# Designing a nanobody against ribosomal protein bL21

The target is large ribosomal subunit protein bL21 from Ehrlichia canis.

Target sequence: MFAVVETGGKQYKVKEQDVIRIEKLNASVGEEVTLSNVIALTDVNNNIVFTQSATVTASVLEQCRNDKIIIFKKKRRKNYRRKNGHRQYMTVLRVIKINNME

Starting nanobody, numbered sequentially along the chain: QVQLVESGGALVQPGGSLRLSCAASGFTLPIYADRWYRQAPGKEREWVAGIEIDSGPESYEDSVKGRFTISRDDARNTVYLQMNSLKPEDTAVYYCAKLARIEPDVDLIYWGQGTQVTVSS

Folding the sequences together gives this model.
Amino acid sequence: MFAVVETGGKQYKVKEQDVIRIEKLNASVGEEVTLSNVIALTDVNNNIVFTQSATVTASVLEQCRNDKIIIFKKKRRKNYRRKNGHRQYMTVLRVIKINNME
Amino acid sequence: QVQLVESGGALVQPGGSLRLSCAASGFTLPIYADRWYRQAPGKEREWVAGIEIDSGPESYEDSVKGRFTISRDDARNTVYLQMNSLKPEDTAVYYCAKLARIEPDVDLIYWGQGTQVTVSS
């Protein structure tokens, strides 16, 4: 079973045990989170599963930074170098379970 | 620091009743929802019942509807699960959970340690 979950303005297609990198969450390594904005569920044959609500439970594996740092559109030399102070922080999650609560 | 402690689990005969309690302490984040889960031997943990803090409707998994009732006592910071008409299939470790909202679409889950319910003759 796969779920499409939206968080941080991006969509992720996930299954159990997948590892994804999302926008930083205020959570510690080892804590569990539930992502509630599930857009779609599919079975292993890509058939849509109808549900009233679904969630994705995941554990926090890592808090990290510096993914996707290139800011080409600015060309402002000082701002470009100062992007180190504006580095994107990411949270790494392992998907534990896709919950379908009919 | 954060603690959820379940109690009330016991051995009971089919048709019996139990009330589980989940006492909470040490929370600093606002809690969005209270839930009960259970895990039977050899099975995955499954959702049983839930209630949202803003007087949202209680919700139940189909197999427990009409038999189980979730309730909350805010003055005691305690959540209850009243279980009536218990069946052998209800045998499991029961866990309470609290969900703290950290983003509009993301909650932290805090788990208790679990309390054993055994329904057998």

Every structure and binding effect described here is computed, not measured.

## Step 1: D54E and D105N

Can you tell me whether the binder mutations D54E and D105N tend to improve or spoil binding? They are predicted to do neither. In CDR3, Asn105 keeps the backbone hydrogen bonds that Asp105 makes with target Ser36, adds another bond to that serine, and still rests against target Asn37. Backbone bonds need no particular side chain, which may be why the charge is dispensable. Position 54, in CDR2, has no lasting contact either way. The starting sequence remains the working design.

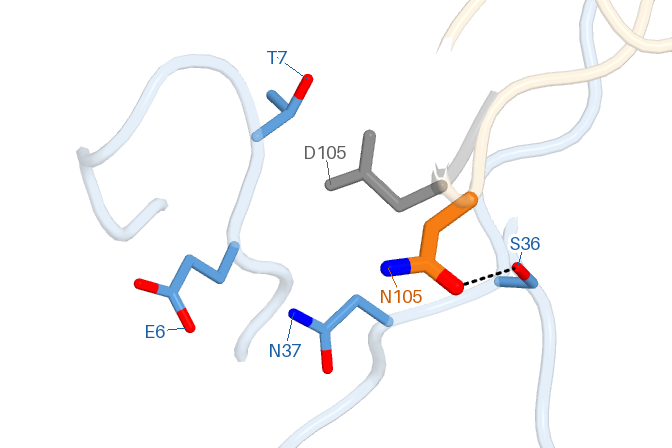
D105N beside target Glu6, Thr7, Ser36 and Asn37, with the old side chain gray, the new one orange and target residues blue. In every panel, a dashed line is a polar contact in that particular model; the text counts only contacts that most of the models share.

## Step 2: D105N and D107E

Do D105N and D107E impair binding? Yes, predicted binding is impaired. Binder Asp107 pairs its backbone with target Thr34, but the mutant cannot be placed reliably on the target. Since Asn105 is tolerated in step 1, suspicion falls on the longer glutamate, although it is not tested alone. Neither mutation is kept.

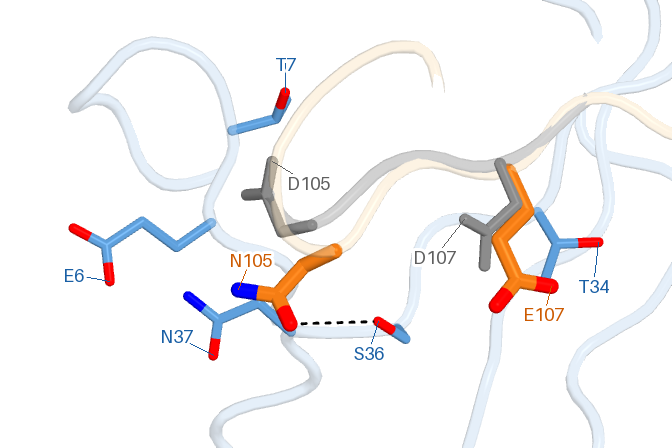
D105N and D107E with target Thr34, Ser36 and Asn37.

## Step 3: L108V and I109W

What do L108V and I109W do to the strength of the complex? Nothing notable, by prediction. In CDR3, Leu108 lies against target Glu31 and Val33, while Ile109 bonds backbone to backbone with target Glu32 and touches target Thr34. One side chain shrinks and the other grows, but the resulting structure is too uncertain to show whether they fit. The working design stands.

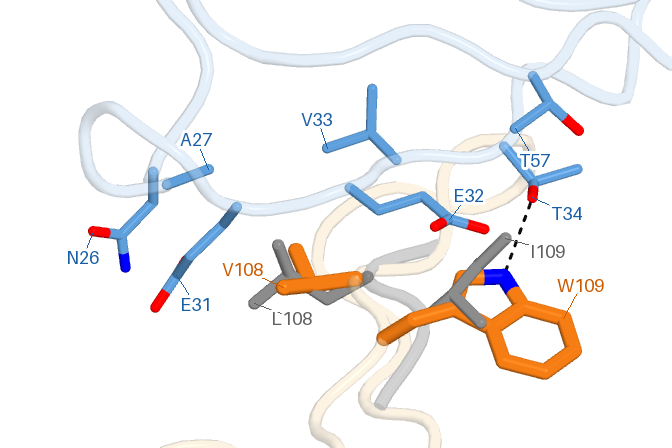
L108V and I109W along target Glu31, Glu32, Val33 and Thr34.

## Step 4: D54R, L99Y and D105N

In which direction do D54R, L99Y and D105N push binding? Upward, in the prediction. Where Leu99 of CDR3 has no stable contact, Tyr99 reaches target Thr34, plausibly because its ring offers a longer, broader surface. Binder Asn105 adds hydrogen bonding and packing with target Ser36, and Arg54 stays off the interface.

The gain comes even though binder Glu44 loses its salt bridge to target Lys97. No single mutation can take the credit, and all three enter the working design.

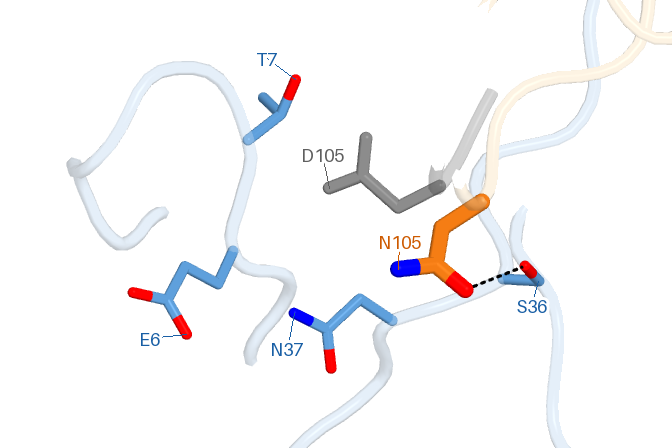
D105N near target Glu6, Thr7, Ser36 and Asn37.

## Step 5: L29R and A100V

Would you say L29R and A100V tend to improve or spoil binding? They are predicted to improve it. In CDR1, Arg29 grazes target Asn26, a contact Leu29 lacks, while binder position 100 makes no steady contact as either residue.

Elsewhere, binder Glu44 regains target Lys97 and binder Tyr110 hydrogen bonds to target Glu31, though binder Tyr99 and Ile109 give up some packing. The benefit may therefore be indirect. Both mutations are carried forward.

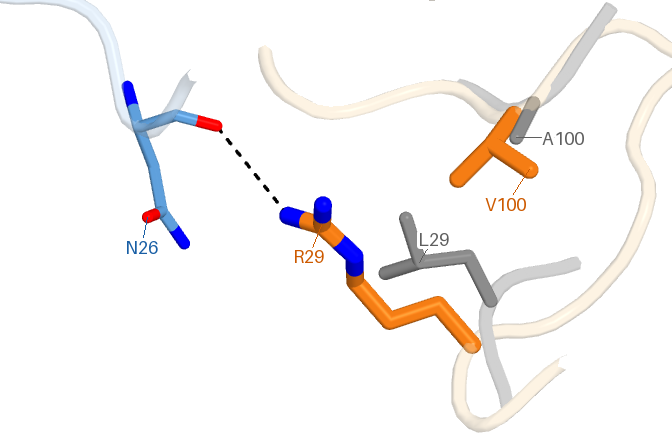
L29R and A100V, with target Asn26.

## Step 6: E58T and N105G

Is binding impaired by E58T and N105G? No, computed binding is left intact. Binder Gly105 gives up the side-chain contacts with target Ser36 and Asn37 but preserves the backbone bonds, which suggests that the main chain does the work here. Position 58, in CDR2, engages the target neither before nor after. The pair is set aside.

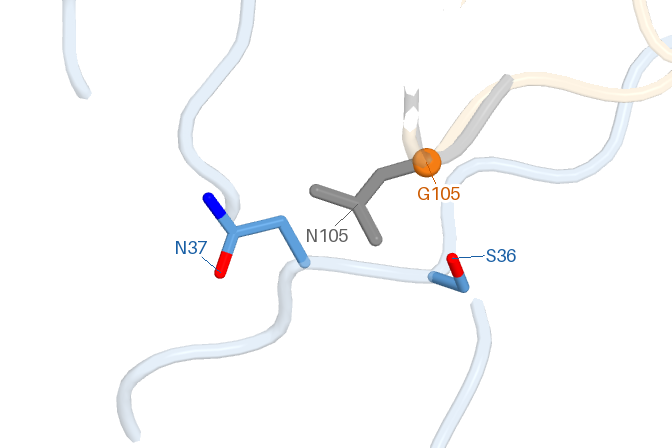
N105G beside target Ser36 and Asn37.

## Step 7: R101P and N105G

How do R101P and N105G affect the strength of the complex? They are expected to weaken it. Binder Gly105 again holds target Ser36 through its backbone, and neither arginine nor proline at binder position 101 has a steady partner. New contacts even appear with target Asn26 and Glu102, so the contacts explain little. Rigid proline may shift CDR3 unfavorably in this particular sequence. Neither mutation is adopted.

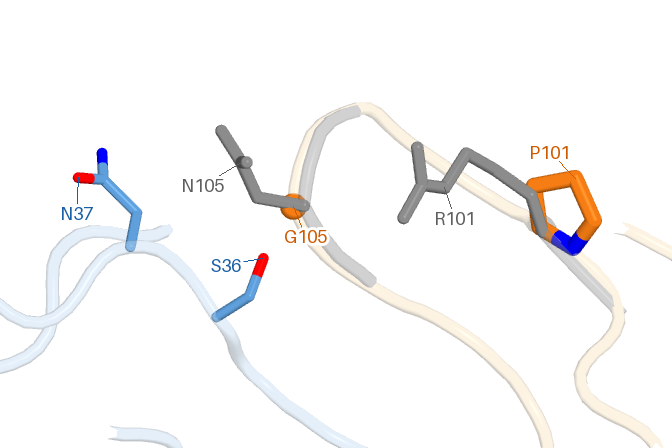
N105G and R101P, with target Ser36 and Asn37.

## Step 8: A33L and N105G

Which way do A33L and N105G move binding? Sharply downward, by prediction. Ala33, in CDR1, has no regular contact with the target, and the mutant has no dependable bound structure to inspect. Because Gly105 is tolerated in step 6, one possibility is that the bulkier leucine suits its current neighbors in the binder poorly. The working design is unchanged.

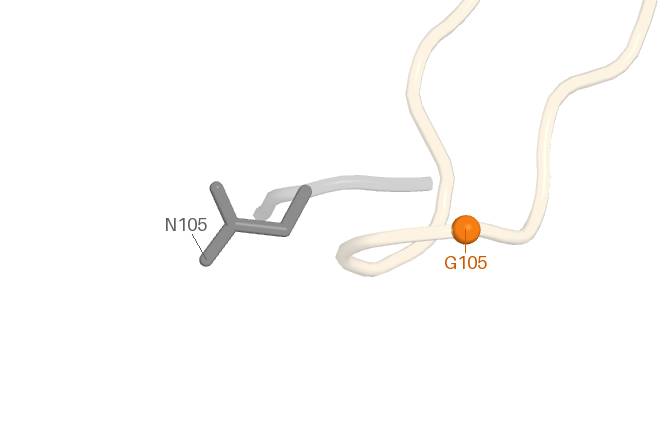
N105G, with the old binder laid onto the new pose and no target residue near enough to draw.

## Step 9: A33L and E58T

Could you tell me whether A33L and E58T improve or spoil binding? They are predicted to spoil it badly. Neither original binder residue has a steady target contact, and the mutant's placement is again uncertain. Leu33 is common to both large losses, which points to it in this sequence context without proving the case. Both mutations are dropped.

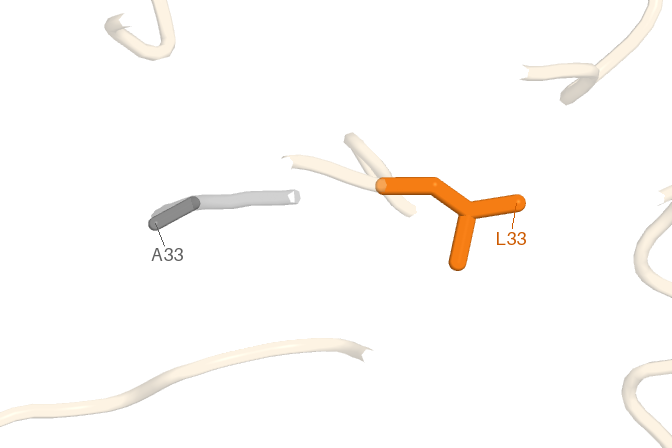
A33L, with the old binder overlaid on the new pose and no target residue within drawing range.

## Step 10: Y32R, P57A and N105G

Do Y32R, P57A and N105G impair binding? No, they slightly improve predicted binding. Position 32 in CDR1 and position 57 in CDR2 have no stable target contact before or after, and binder Gly105 retains only its backbone bonds with target Ser36. No new contact accounts for the small gain. All three join the working design.

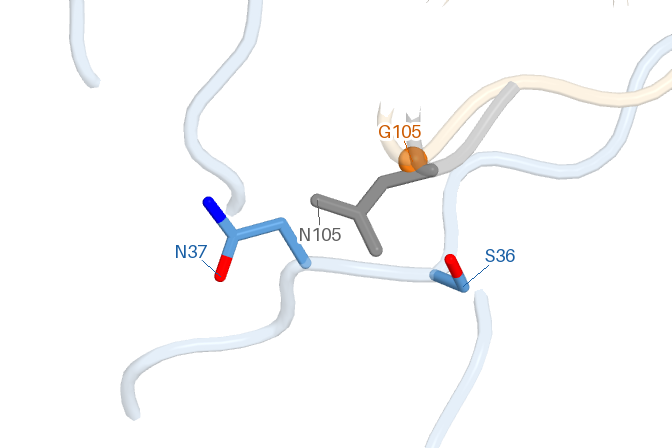
N105G next to target Ser36 and Asn37.

## Step 11: E52R, E58T and E103A

What do E52R, E58T and E103A do to the strength of the complex? Its modelled strength hardly changes. In CDR3, Glu103 brushes target Lys24, Leu25 and Asn26, whereas the short Ala103 brushes only Leu25. Both CDR2 positions remain outside the interface. Binder Arg45 gains a salt bridge to target Glu32 as binder Glu44 loses its bridge to target Lys97, perhaps an even trade. Nothing is carried forward.

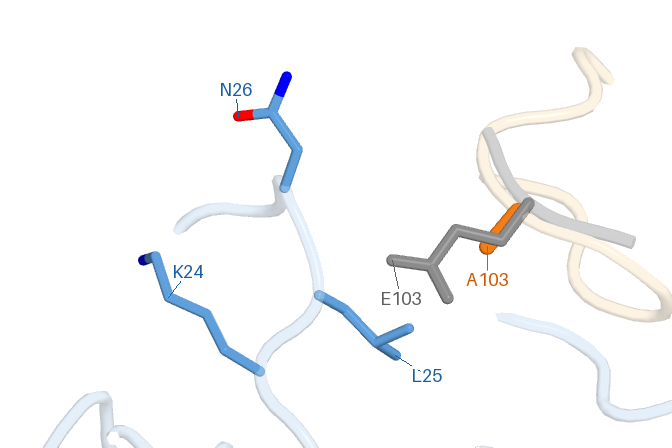
E103A near target Lys24, Leu25 and Asn26.

## Step 12: E52R and E103A

In which direction do E52R and E103A alone push binding? Slightly upward, as computed. Binder Ala103 again just reaches target Leu25, binder Arg52 finds no partner, and the salt bridge to target Lys97 is lost, so direct contacts do not explain the gain.

Removing two acidic side chains may ease the approach to a target strand bearing Glu31 and Glu32. Comparison with step 11 also suggests that E58T has a small cost here. E52R and E103A are kept.

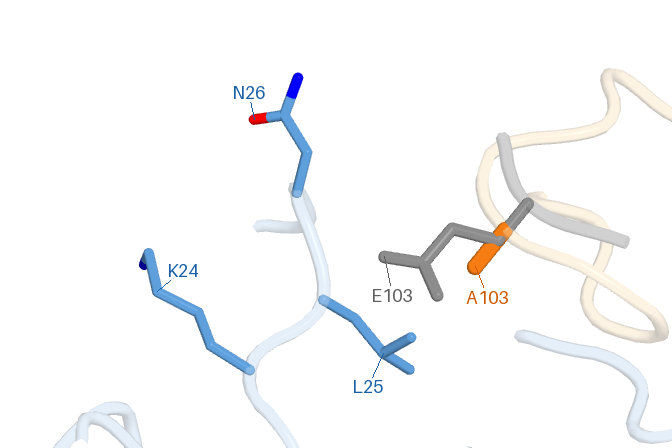
E103A alongside target Lys24, Leu25 and Asn26.

## Step 13: G105N and D107Y

Would you expect G105N and D107Y to improve or spoil binding? They spoil predicted binding severely. Binder Tyr107 keeps the backbone bond to target Thr34 and now leans on target Ser36, while binder Asn105 recovers contacts with target Ser36 and Asn37.

Added contacts evidently guarantee nothing. Both glutamate and tyrosine at binder position 107 accompany losses, so the site may prefer a short side chain, though each is tested only together with Asn105. The working design stays as it is.

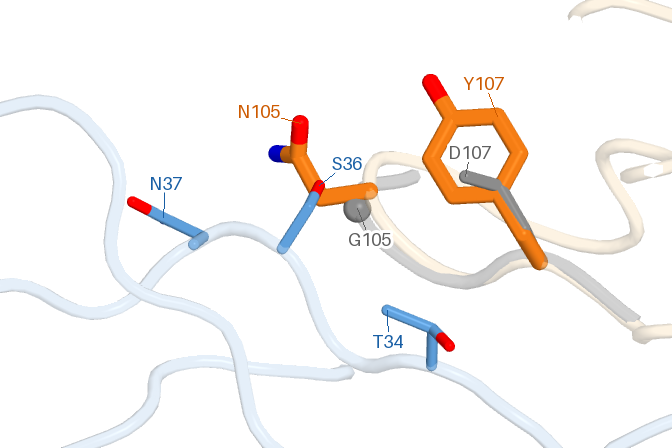
G105N and D107Y with target Thr34, Ser36 and Asn37.

## Step 14: R52Y and G105N

Do R52Y and G105N impair binding? No, it is predicted to stay intact. Binder Asn105 keeps the backbone bonds to target Ser36 and adds packing against target Asn37, while Tyr52, like Arg52, stays clear of the interface. This strengthens the suspicion that Tyr107 drives the preceding loss. Neither mutation is retained.

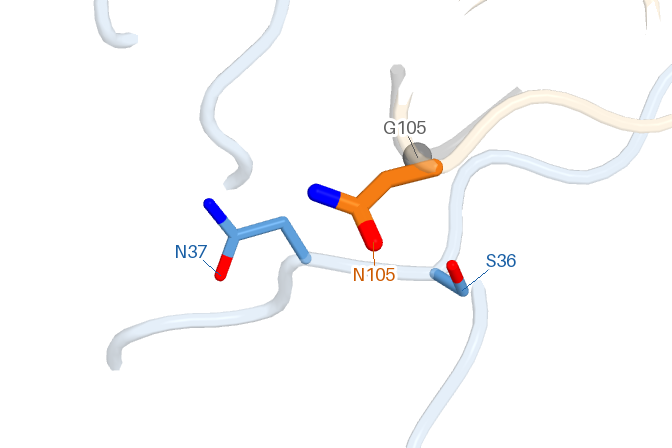
G105N beside target Ser36 and Asn37.

## Step 15: A33L and R101P

What happens to the strength of the complex with A33L and R101P? It rises slightly in the prediction. Binder Pro101 loses the faint contact of Arg101 with target Ser36, and binder position 33 has no steady contact either way, leaving the gain unexplained.

Both mutations accompany losses earlier, but now they come together, in a binder that has changed at several sites, including neighboring position 32. Their effect appears to depend on that context. Both enter the working design.

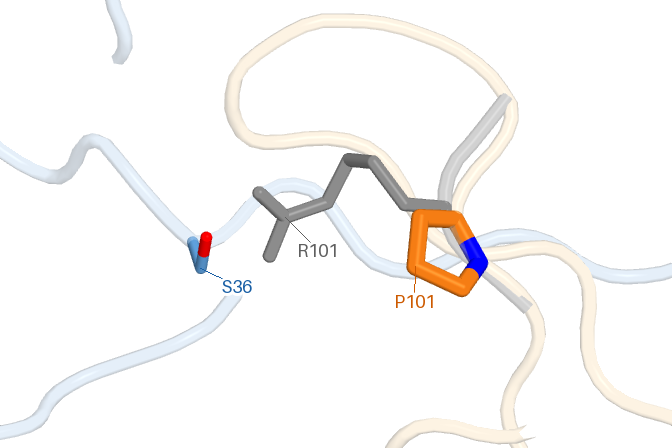
R101P with target Ser36.

## Step 16: A103F, I109Y and Y110R

Which way do A103F, I109Y and Y110R push binding? Far downward, by prediction. Beforehand, binder Ile109 pairs its backbone with target Glu32 and nestles against target Glu32 and Val33. Binder Ala103 skims target Leu25, and binder Tyr110 has no lasting contact.

Afterward, no trustworthy bound arrangement emerges. Two new rings and a new charge may disturb how CDR3 meets the target strand, but their effects cannot be separated. All three are discarded.

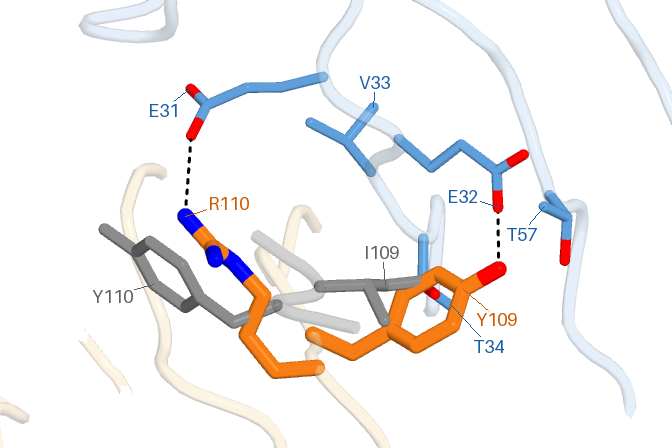
I109Y and Y110R with target Glu31, Glu32, Val33, Thr34 and Thr57.

## What this target wants

The best design overall comes from step 15: QVQLVESGGALVQPGGSLRLSCAASGFTRPIRLDRWYRQAPGKEREWVAGIRIRSGAESYEDSVKGRFTISRDDARNTVYLQMNSLKPEDTAVYYCAKYVPIAPGVDLIYWGQGTQVTVSS

It carries L29R, Y32R, A33L, E52R, D54R, P57A, L99Y, A100V, R101P, E103A and D105G. Its predicted binding is far better than that of the starting nanobody, and its interface is modelled with moderate confidence.

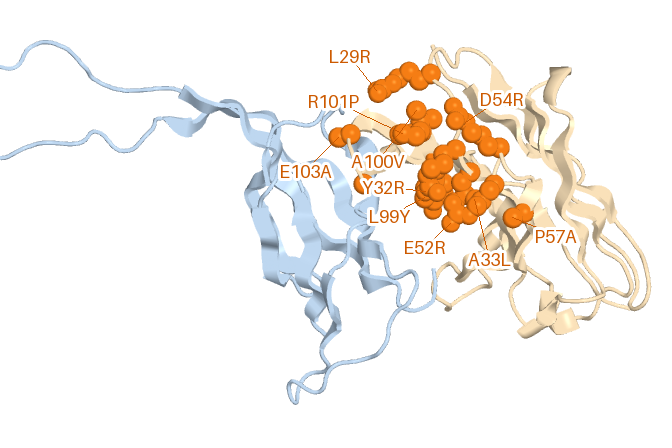
The whole final complex, with the target pale blue, the binder pale orange and side chains that differ from the start as orange spheres.

The predictions favor a CDR3 that runs along the target like an added strand, with binder positions 105, 107 and 109 bonding backbone to backbone with target Ser36, Thr34 and Glu32, respectively. Position 105 accepts glycine, asparagine or aspartate, while 107 fares best as aspartate.

Aliphatic binder side chains supply the packing: Val106 against target Leu25 and Leu35, Leu108 against target Glu31, and Ile109 against target Glu32 and Val33. Around them, the binder's aromatic Tyr99 meets target Thr34 and its Trp111 hydrogen bonds to target Glu32. Binder Arg35 and Trp47 hold target Glu102, the arginine through a salt bridge.

Away from this core, the predictions lean toward loops with fewer acidic residues and more arginine, though these changes always come in groups. They discourage enlarging binder position 107 and combining aromatic residues at 103 and 109 with arginine at 110. They favor the binder's Leu33 and Pro101 only as a pair in the later sequence, so such mutations are worth retesting whenever their surroundings change.